Mutating a minibinder against a Bacillota immunity protein

The binder covers a patch of strands and loops on Immunity protein 51 of a polymorphic toxin system from Bacillota, where aromatic and aliphatic side chains lie among charged ones. It is a 91-residue minibinder that meets this surface with four strands and a terminal loop. All structures and binding effects described here are computed, and none is measured.

Target sequence: MKKVKIYLDYHCFPVWIYNENGELINNDLPKELMEDKEVDNVFVEIQNFYDGLFIDNSIEFKYNGFKSDLDRQRFLKMIEEAINLIKSKLDDSYIIEQKIDI

Starting binder: MIRLELEDDGSWKVRKIFGKTIVEVLVIPEEPKVSEEQGKKLVGAYQILSEKYEEYKNDSEAFDKLVKEIFHGVLGDGIEVVLSVIKKRKR

Predicted starting complex, target first:
Amino acid sequence: MKKVKIYLDYHCFPVWIYNENGELINNDLPKELMEDKEVDNVFVEIQNFYDGLFIDNSIEFKYNGFKSDLDRQRFLKMIEEAINLIKSKLDDSYIIEQKIDI
Amino acid sequence: MIRLELEDDGSWKVRKIFGKTIVEVLVIPEEPKVSEEQGKKLVGAYQILSEKYEEYKNDSEAFDKLVKEIFHGVLGDGIEVVLSVIKKRKR
Repeated sequence: MKKVKIYLDYHCFPVWIYNENGELINNDLPKELMEDKEVDNVFVEIQNFYDGLFIDNSIEFKYNGFKSDLDRQRFLKMIEEAINLIKSKLDDSYIIEQKIDI
Repeated sequence: MIRLELEDDGSWKVRKIFGKTIVEVLVIPEEPKVSEEQGKKLVGAYQILSEKYEEYKNDSEAFDKLVKEIFHGVLGDGIEVVLSVIKKRKR
């Protein structure tokens, strides 16, 4: 079975697609959902939120973190809802894996 | 920066991003763990790529070929390697 991995990395779309042999084949939505604007927008929002937790300028690069625990909980809810959404649109040909540690 | 992930089955994912190119290797050791020699080969491959990247940053196809050539020598040394060379999401 192919794998959809939900994983946060700075300046990366948070969806990573692996084939049955463990090869990373794409850092994008599964091909079946490439034109699905609803799914696309949700994961773009997650990427933008995550990237916004960092300071990145000519002088420094560092993780700044959330403004509050409420913001952190809101972000975790966004991820949960995004995972439920992508699960609702994919069949059993994919394993969905989440590796989020914030 | 090199990212390392230890998988539950004892395999490793090793990843580094060069501009828009993601180079990820899944290392499947025949023994319970990757040997020191195998680790040195992987680090050496990424070091060579880091040194060469500036020369290739405007020729993505040539860089992809270089990656495949350098990692070709890791296969068959008592480990299985699944090499992935892909681009970050296009906007």

Each step mutates the parent, meaning the best binder so far, and is compared with it.

1. Arg3 to Val changes a first-strand residue that forms a salt bridge with target Asp9. Ile17 to Val shortens a second-strand residue that grazes target Asp9 and Cys12. If built, would this variant be expected to bind better than the parent? Prediction: Probably not; they would be about even, so the parent stays. Val3 only brushes target Tyr7, and Val17 keeps the same light contacts. The salt bridge seems dispensable in this setting.

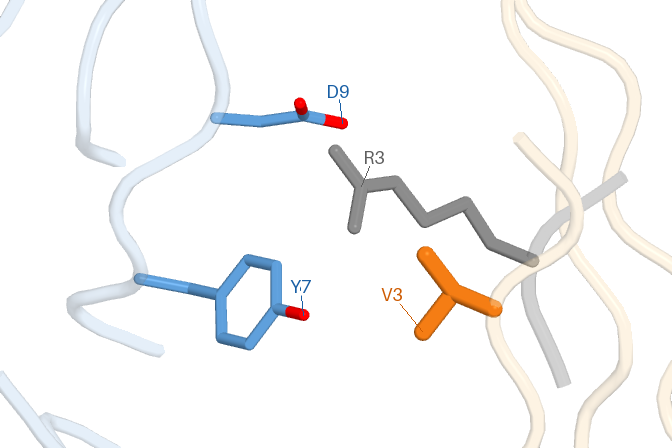
Binder Arg3 to Val, with the old side chain in gray, the new one in orange and target Tyr7 and Asp9 in blue. The close-ups each come from a single predicted structure, whose polar contacts are dashed; the text follows the consensus of the predictions, so the two can differ.

2. Arg15 to Val alters a second-strand residue resting on target Trp16. Lys88 to Gln alters a loop residue that lies against target Cys12 and hydrogen bonds to the backbone of target His11. Does the pair improve modelled affinity? Prediction: No, affinity is poorer. Gln88 keeps the backbone bond and adds one to target Asn27, but Val15 makes no lasting contact. Valine may be too short to cover the tryptophan ring, though either mutation could be responsible.

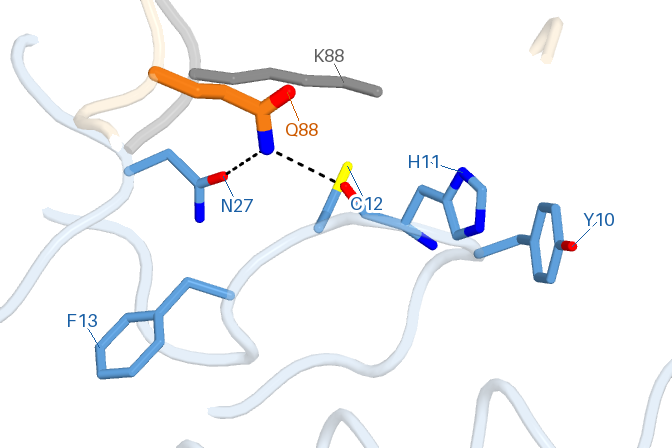
Binder Lys88 to Gln beside target His11, Cys12 and Asn27.

3. Leu83 to Phe enlarges a fourth-strand residue that only skims target Glu23. Is the variant expected to bind more or less avidly? Prediction: Less avidly, it seems. Phe83 makes the same faint contact, while binder Leu26 comes away from target Gly22. The ring may disturb the binder's own packing, but the contacts offer little explanation.

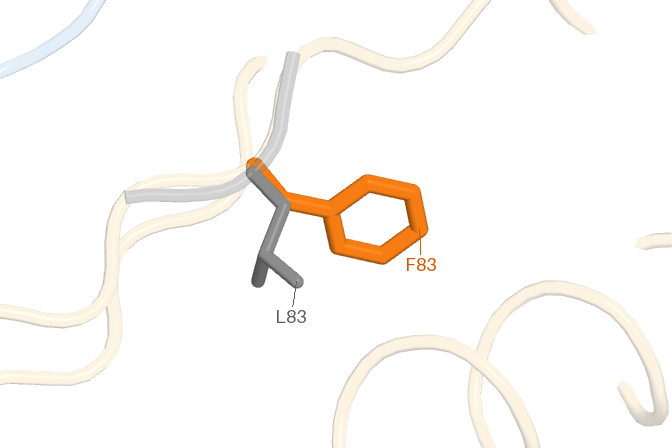
Binder Leu83 to Phe, with no target residue near enough to draw.

4. Lys88 to Thr replaces the loop residue touching target His11 and Cys12. Arg91 to Pro replaces the last residue, which brushes target Val44 and Gln47. Do they strengthen or weaken the modelled complex? Prediction: They do neither, and the parent stays. Thr88 still lies against target Cys12 without the hydrogen bond to target His11, and binder Ile17 settles onto that cysteine too. The added packing may offset the lost bond.

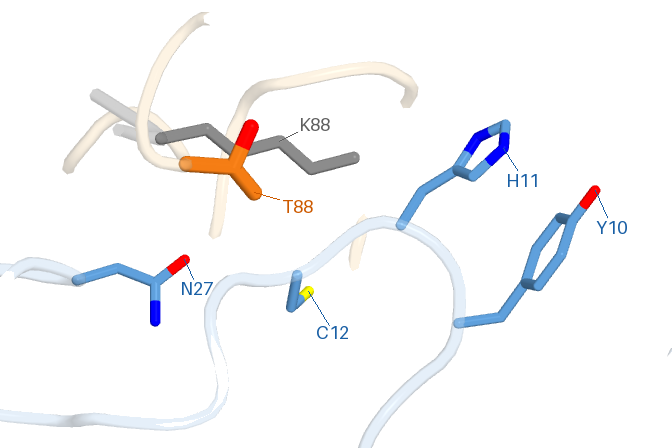
Binder Lys88 to Thr near target His11, Cys12 and Asn27.

5. Arg15 to Met changes the residue on target Trp16. Arg89 to Phe changes a loop residue that rests on target Phe13, forms salt bridges with target Asp28 and Asp40, and shares a backbone hydrogen bond with target Asn27. Would this variant be expected to outdo the parent? Prediction: Probably not; it would fall far short. No reliable bound arrangement emerges. Phenylalanine cannot pair with the aspartates, a plausible cause, although both arginines are lost together.

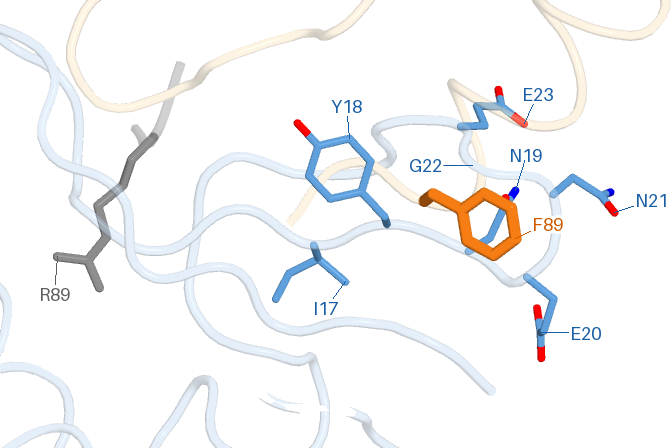
Binder Arg89 to Phe, overlaid on the parent's pose, with target Ile17 through Glu23.

6. Lys13 to Phe removes a second-strand charge that sits against target Tyr18, close to the like charges of target Lys3 and Lys5. Lys88 to His puts a ring beside target His11 and Cys12. Is computed affinity better than the parent's? Prediction: No, it is poorer. His88 keeps both contacts, and Phe13 lies against target Tyr7. Target Lys5 trades its salt bridge with binder Glu5 for one with binder Glu7. The bulky phenylalanine may shift this edge of the sheet, but its effect is not isolated.

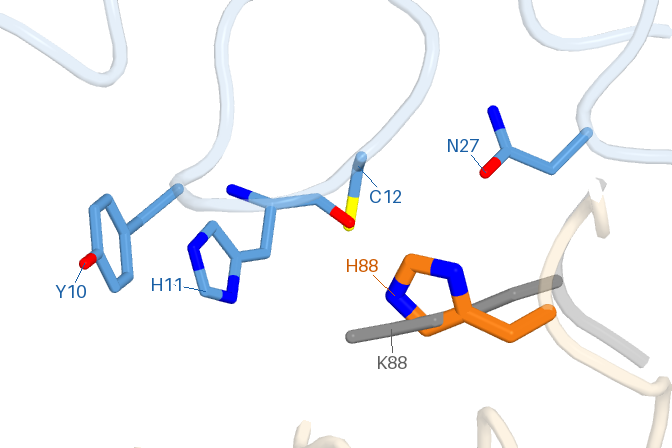
Binder Lys88 to His with target Tyr10, His11, Cys12 and Asn27.

7. Arg15 to Val shortens the residue on target Trp16, and Arg89 to Asn removes the charge facing target Asp28 and Asp40. Ile86 to Asn makes a fourth-strand residue polar where it lies along target Leu24 through Asn27. Does the modelled binder hold on more or less avidly? Prediction: Far less avidly, it seems. The binder cannot be placed with confidence. Losing packing and charge pairing at once is a likely reason, with each mutation's share unknown.

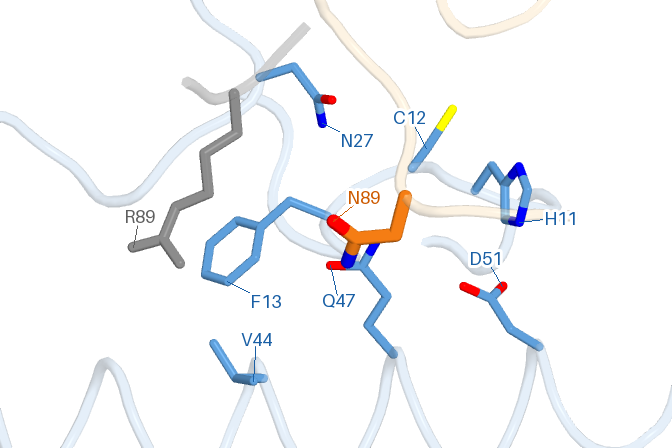
Binder Arg89 to Asn, superimposed on the parent's pose, near target Phe13, Asn27 and Val44.

8. Lys13 to Ile removes the charge beside target Lys3, Lys5 and Tyr18. Gln38 to Tyr changes a helix residue with no regular target contact, and Val82 to Ile enlarges a fourth-strand residue against target Glu23. Do they strengthen or weaken the computed complex? Prediction: They strengthen it, and all three pass into the new parent. Ile13 grazes target Lys5 and Tyr18, Tyr38 stays off the interface, and Ile82 still meets target Glu23. Binder Glu7 gains a salt bridge to target Lys3, and binder Arg15 a hydrogen bond to target Tyr18. Relief of charge repulsion may contribute, though step 6 shows that removing this lysine does not guarantee a gain.

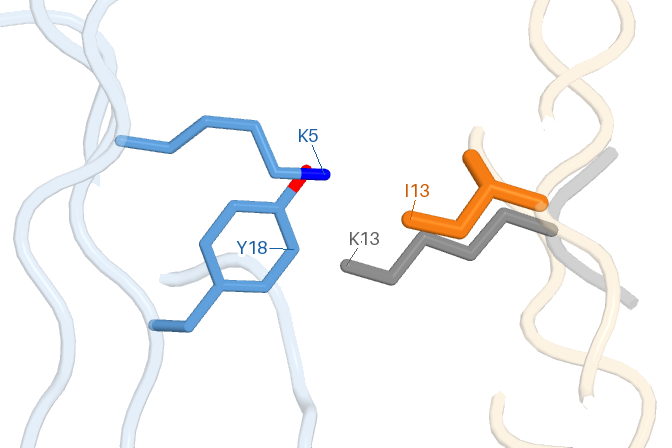
Binder Lys13 to Ile next to target Lys5 and Tyr18.

9. Glu24 to Asp shortens a third-strand residue that hydrogen bonds to target Tyr18 and nestles against that ring and target Leu24. Would this variant be expected to beat the parent? Prediction: Probably not; it would trail by a wide margin. No dependable binding position is found. Since the charge is unchanged and the mutation stands alone, glutamate's extra methylene probably supplies necessary reach and packing.

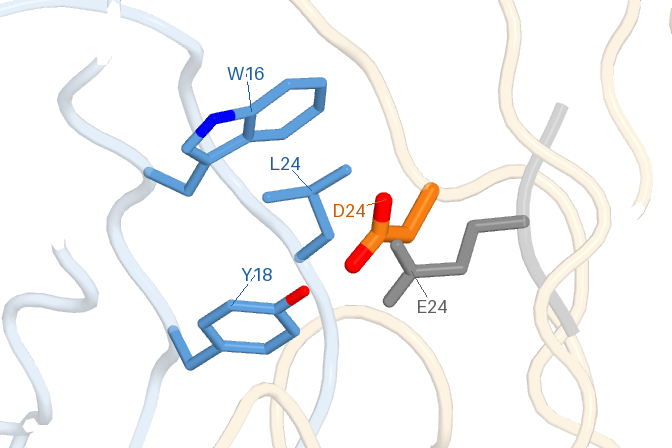
Binder Glu24 to Asp, laid over the parent's pose, with target Trp16, Tyr18 and Leu24.

10. Arg15 to Trp changes a residue touching target Trp16 and Tyr18. Ile22 to Gln changes a third-strand residue against target Trp16 and Asn27, and Glu24 to Trp replaces a hydrogen bond partner of target Tyr18. Do these raise expected affinity? Prediction: No, affinity is much poorer. The complex has no trustworthy arrangement. Two large rings may crowd an already aromatic patch while glutamine removes nonpolar packing.

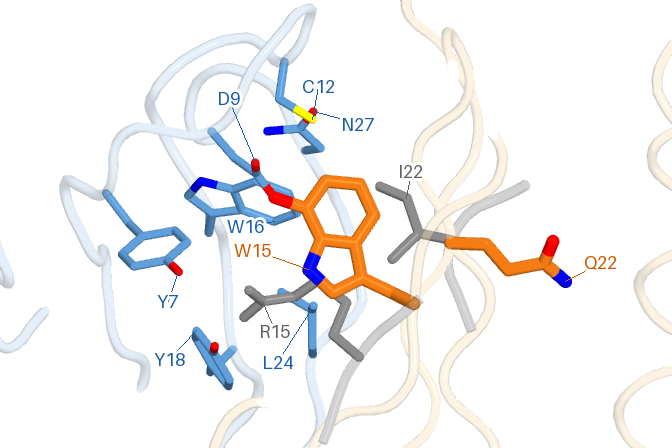
Binder Arg15 to Trp and Ile22 to Gln among target Tyr7, Trp16, Tyr18, Leu24 and Asn27.

11. Glu7 to Asn neutralizes a first-strand residue that forms salt bridges with target Lys3, Lys5 and Lys99 but also sits near target Glu97. Is binding expected to be more or less avid? Prediction: More avid, it seems, and Asn7 is carried forward. It only brushes target Lys99. Binder Arg3 and Ile17 gain packing against target Asp9 and Cys12 respectively, while binder Arg15 and Arg89 lose some contacts. Perhaps the salt bridges are worth less than the cost of holding two acids close together, but the contacts do not settle this.

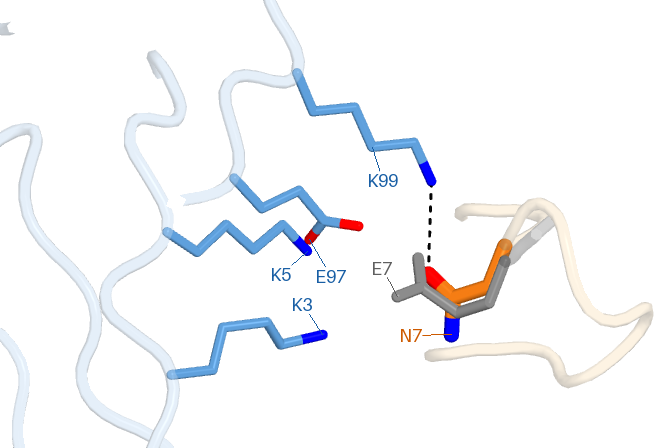
Binder Glu7 to Asn amid target Lys3, Lys5, Glu97 and Lys99.

12. Arg15 to His changes a residue that now pairs with target Asp9 and rests on target Trp16, near the like charge of target Lys5. Ile86 to Ser shrinks the residue along target Leu24 through Asn27. Is the modelled complex strengthened or weakened? Prediction: It is strengthened, and both mutations join the parent. His15 fits against target Tyr7 and Trp16 and hydrogen bonds to target Asp9. Ser86 touches target Leu24 and hydrogen bonds to its backbone. A compact, mostly neutral ring and a small hydroxyl plausibly suit these sites, though neither can take sole credit.

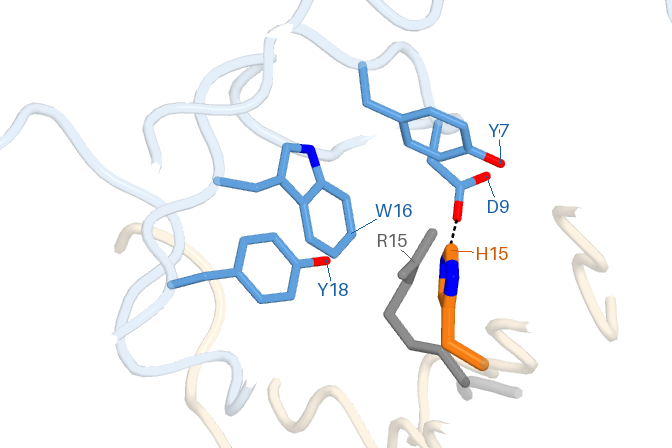
Binder Arg15 to His with target Tyr7, Asp9, Trp16 and Tyr18.

13. His15 to Tyr enlarges the ring at target Tyr7, Asp9 and Trp16. Ser84 to Phe replaces a fourth-strand residue hydrogen bonded to the backbone of target Leu24, and Arg89 to Tyr replaces the partner of target Asp28 and Asp40. Would this variant be expected to bind more tightly? Prediction: Probably not; it would fall far behind. Its placement on the target is uncertain. Crowding and the loss of polar partners are both reasonable suspects.

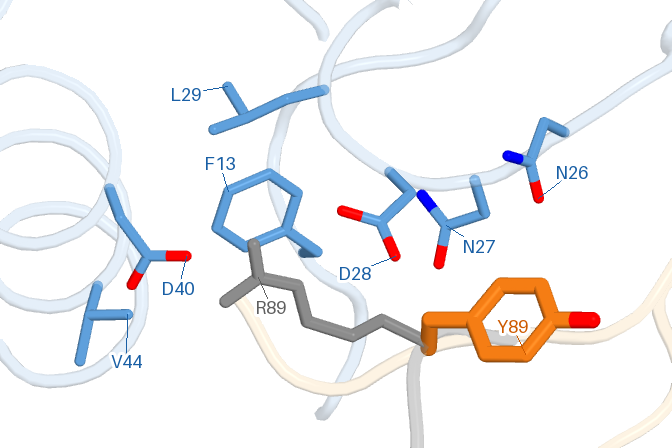
Binder Arg89 to Tyr, overlaid on the parent's pose, near target Phe13, Asp28 and Asp40.

14. Lys88 to Val and Arg89 to Leu make the loop nonpolar where it meets target His11, Cys12, Phe13, Asn27, Asp28 and Asp40. Does this give better computed affinity? Prediction: No, far poorer affinity. Val88 merely grazes target His11 and Asn27, and Leu89 touches target Asp28 with no charge to offer. Binder Arg91 picks up target Phe13 and Asp28, apparently without making up the difference. The loop seems to depend on its polar contacts.

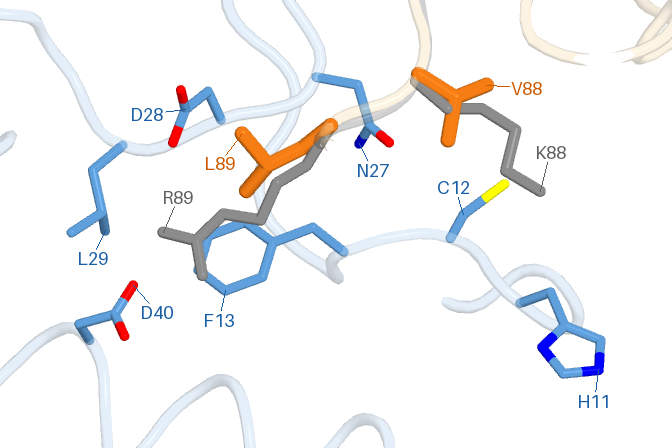
Binder Lys88 to Val and Arg89 to Leu beside target His11, Phe13, Asn27, Asp28 and Asp40.

15. Glu5 to Leu removes a first-strand acid that pairs with target Lys5 and Lys99 and rests on target Tyr7. Lys88 to Thr again changes the residue at target His11 and Cys12. Is modelled binding more or less avid? Prediction: Much less avid, it appears. Leu5 lies against target Tyr7 and Lys99 without salt bridges, Thr88 makes only faint contacts, and binder Ser86 loses its hydrogen bond to target Leu24. Thr88 is tolerated in step 4, which points toward the lost acid, although the parent and accompanying mutation differ.

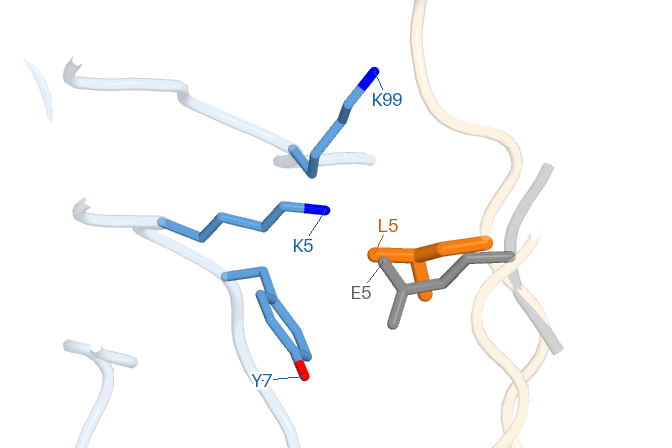
Binder Glu5 to Leu with target Lys5, Tyr7 and Lys99.

16. Leu6 to Gln changes a first-strand residue that skims target Lys99. Ile17 to Tyr enlarges the residue on target Cys12, and Ser84 to Trp enlarges one bonded to the backbone of target Leu24. Do they strengthen or weaken the computed complex? Prediction: They weaken it greatly. No convincing bound structure results. Tryptophan probably cannot fit where serine approaches the target backbone, though the other mutations may also hurt.

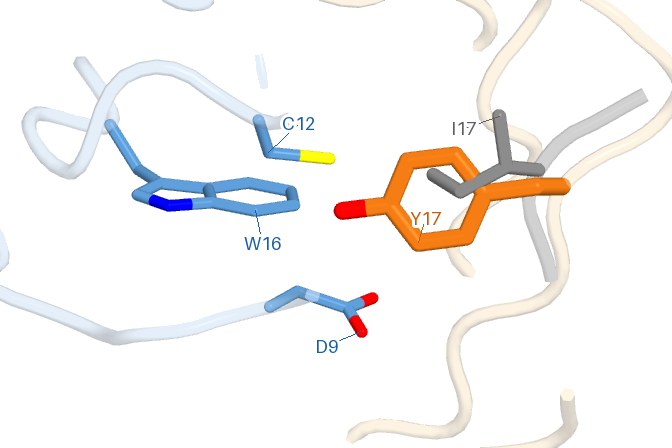
Binder Ile17 to Tyr, superimposed on the parent's pose, with target Asp9, Cys12 and Trp16.

17. Arg3 to His shortens a residue that hydrogen bonds to target Tyr7 and pairs with target Asp9. Ile22 to Trp enlarges the residue against target Trp16, Leu24 and Asn27. If built, would this variant be expected to surpass the parent? Prediction: Probably not; it would be far weaker. His3 keeps only light contact. Trp22 spreads across target Tyr7, Asp9, Trp16 and Leu24, while binder His15 loses its hold on target Asp9 and Trp16, and binder Ile17 on target Cys12. The large ring seems to displace its neighbors, and losing the arginine may add to the cost.

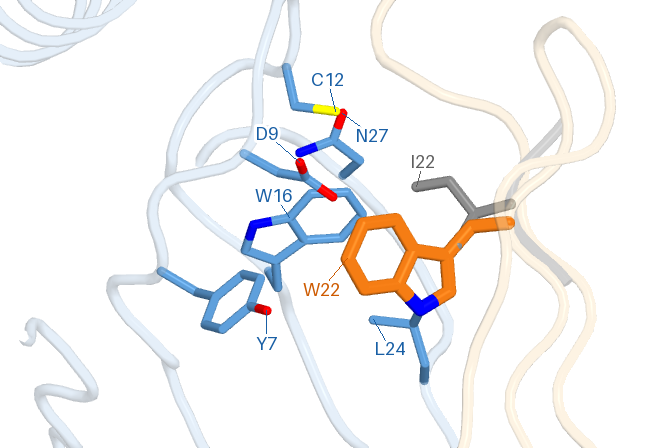
Binder Ile22 to Trp among target Tyr7, Asp9, Trp16 and Leu24.

The best design comes from step 12 and is predicted to bind far better than the starting binder. It carries Glu7 to Asn, Lys13 to Ile, Arg15 to His, Gln38 to Tyr, Val82 to Ile and Ile86 to Ser.

Final binder: MIRLELNDDGSWIVHKIFGKTIVEVLVIPEEPKVSEEYGKKLVGAYQILSEKYEEYKNDSEAFDKLVKEIFHGVLGDGIEVILSVSKKRKR

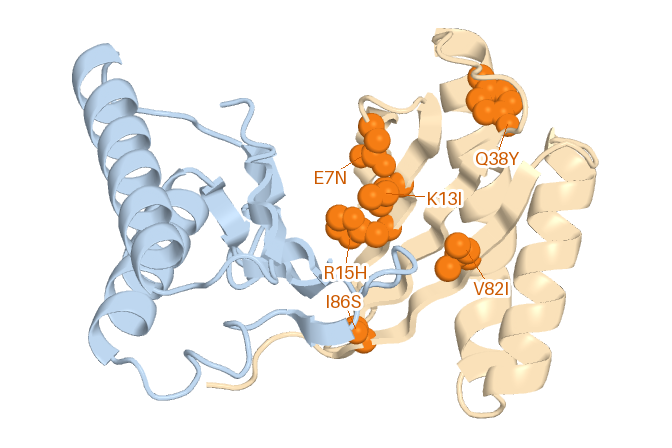
The final complex, with the target in pale blue, the binder in pale orange and side chains that differ from the start as orange spheres.

At the center of the interface, the predictions favor closely fitted side chains: binder His15 and Ile22 around target Trp16, a full-length Glu24 reaching target Tyr18, and serines at 84 and 86 bonding to the backbone of target Leu24. At the edges they favor complementary charges, with binder Arg89 facing target Asp28 and Asp40, and binder Glu5 facing target Lys5 and Lys99. Where a charge would meet its like, they favor the binder's neutral Asn7 and Ile13.

They disfavor shortening binder Glu24, placing phenylalanine at 83, removing the charge at 5 or 89, and forcing large aromatics into 15, 22 or 84. The first two cautions rest on single mutations, while the others are inferred from mutations made together.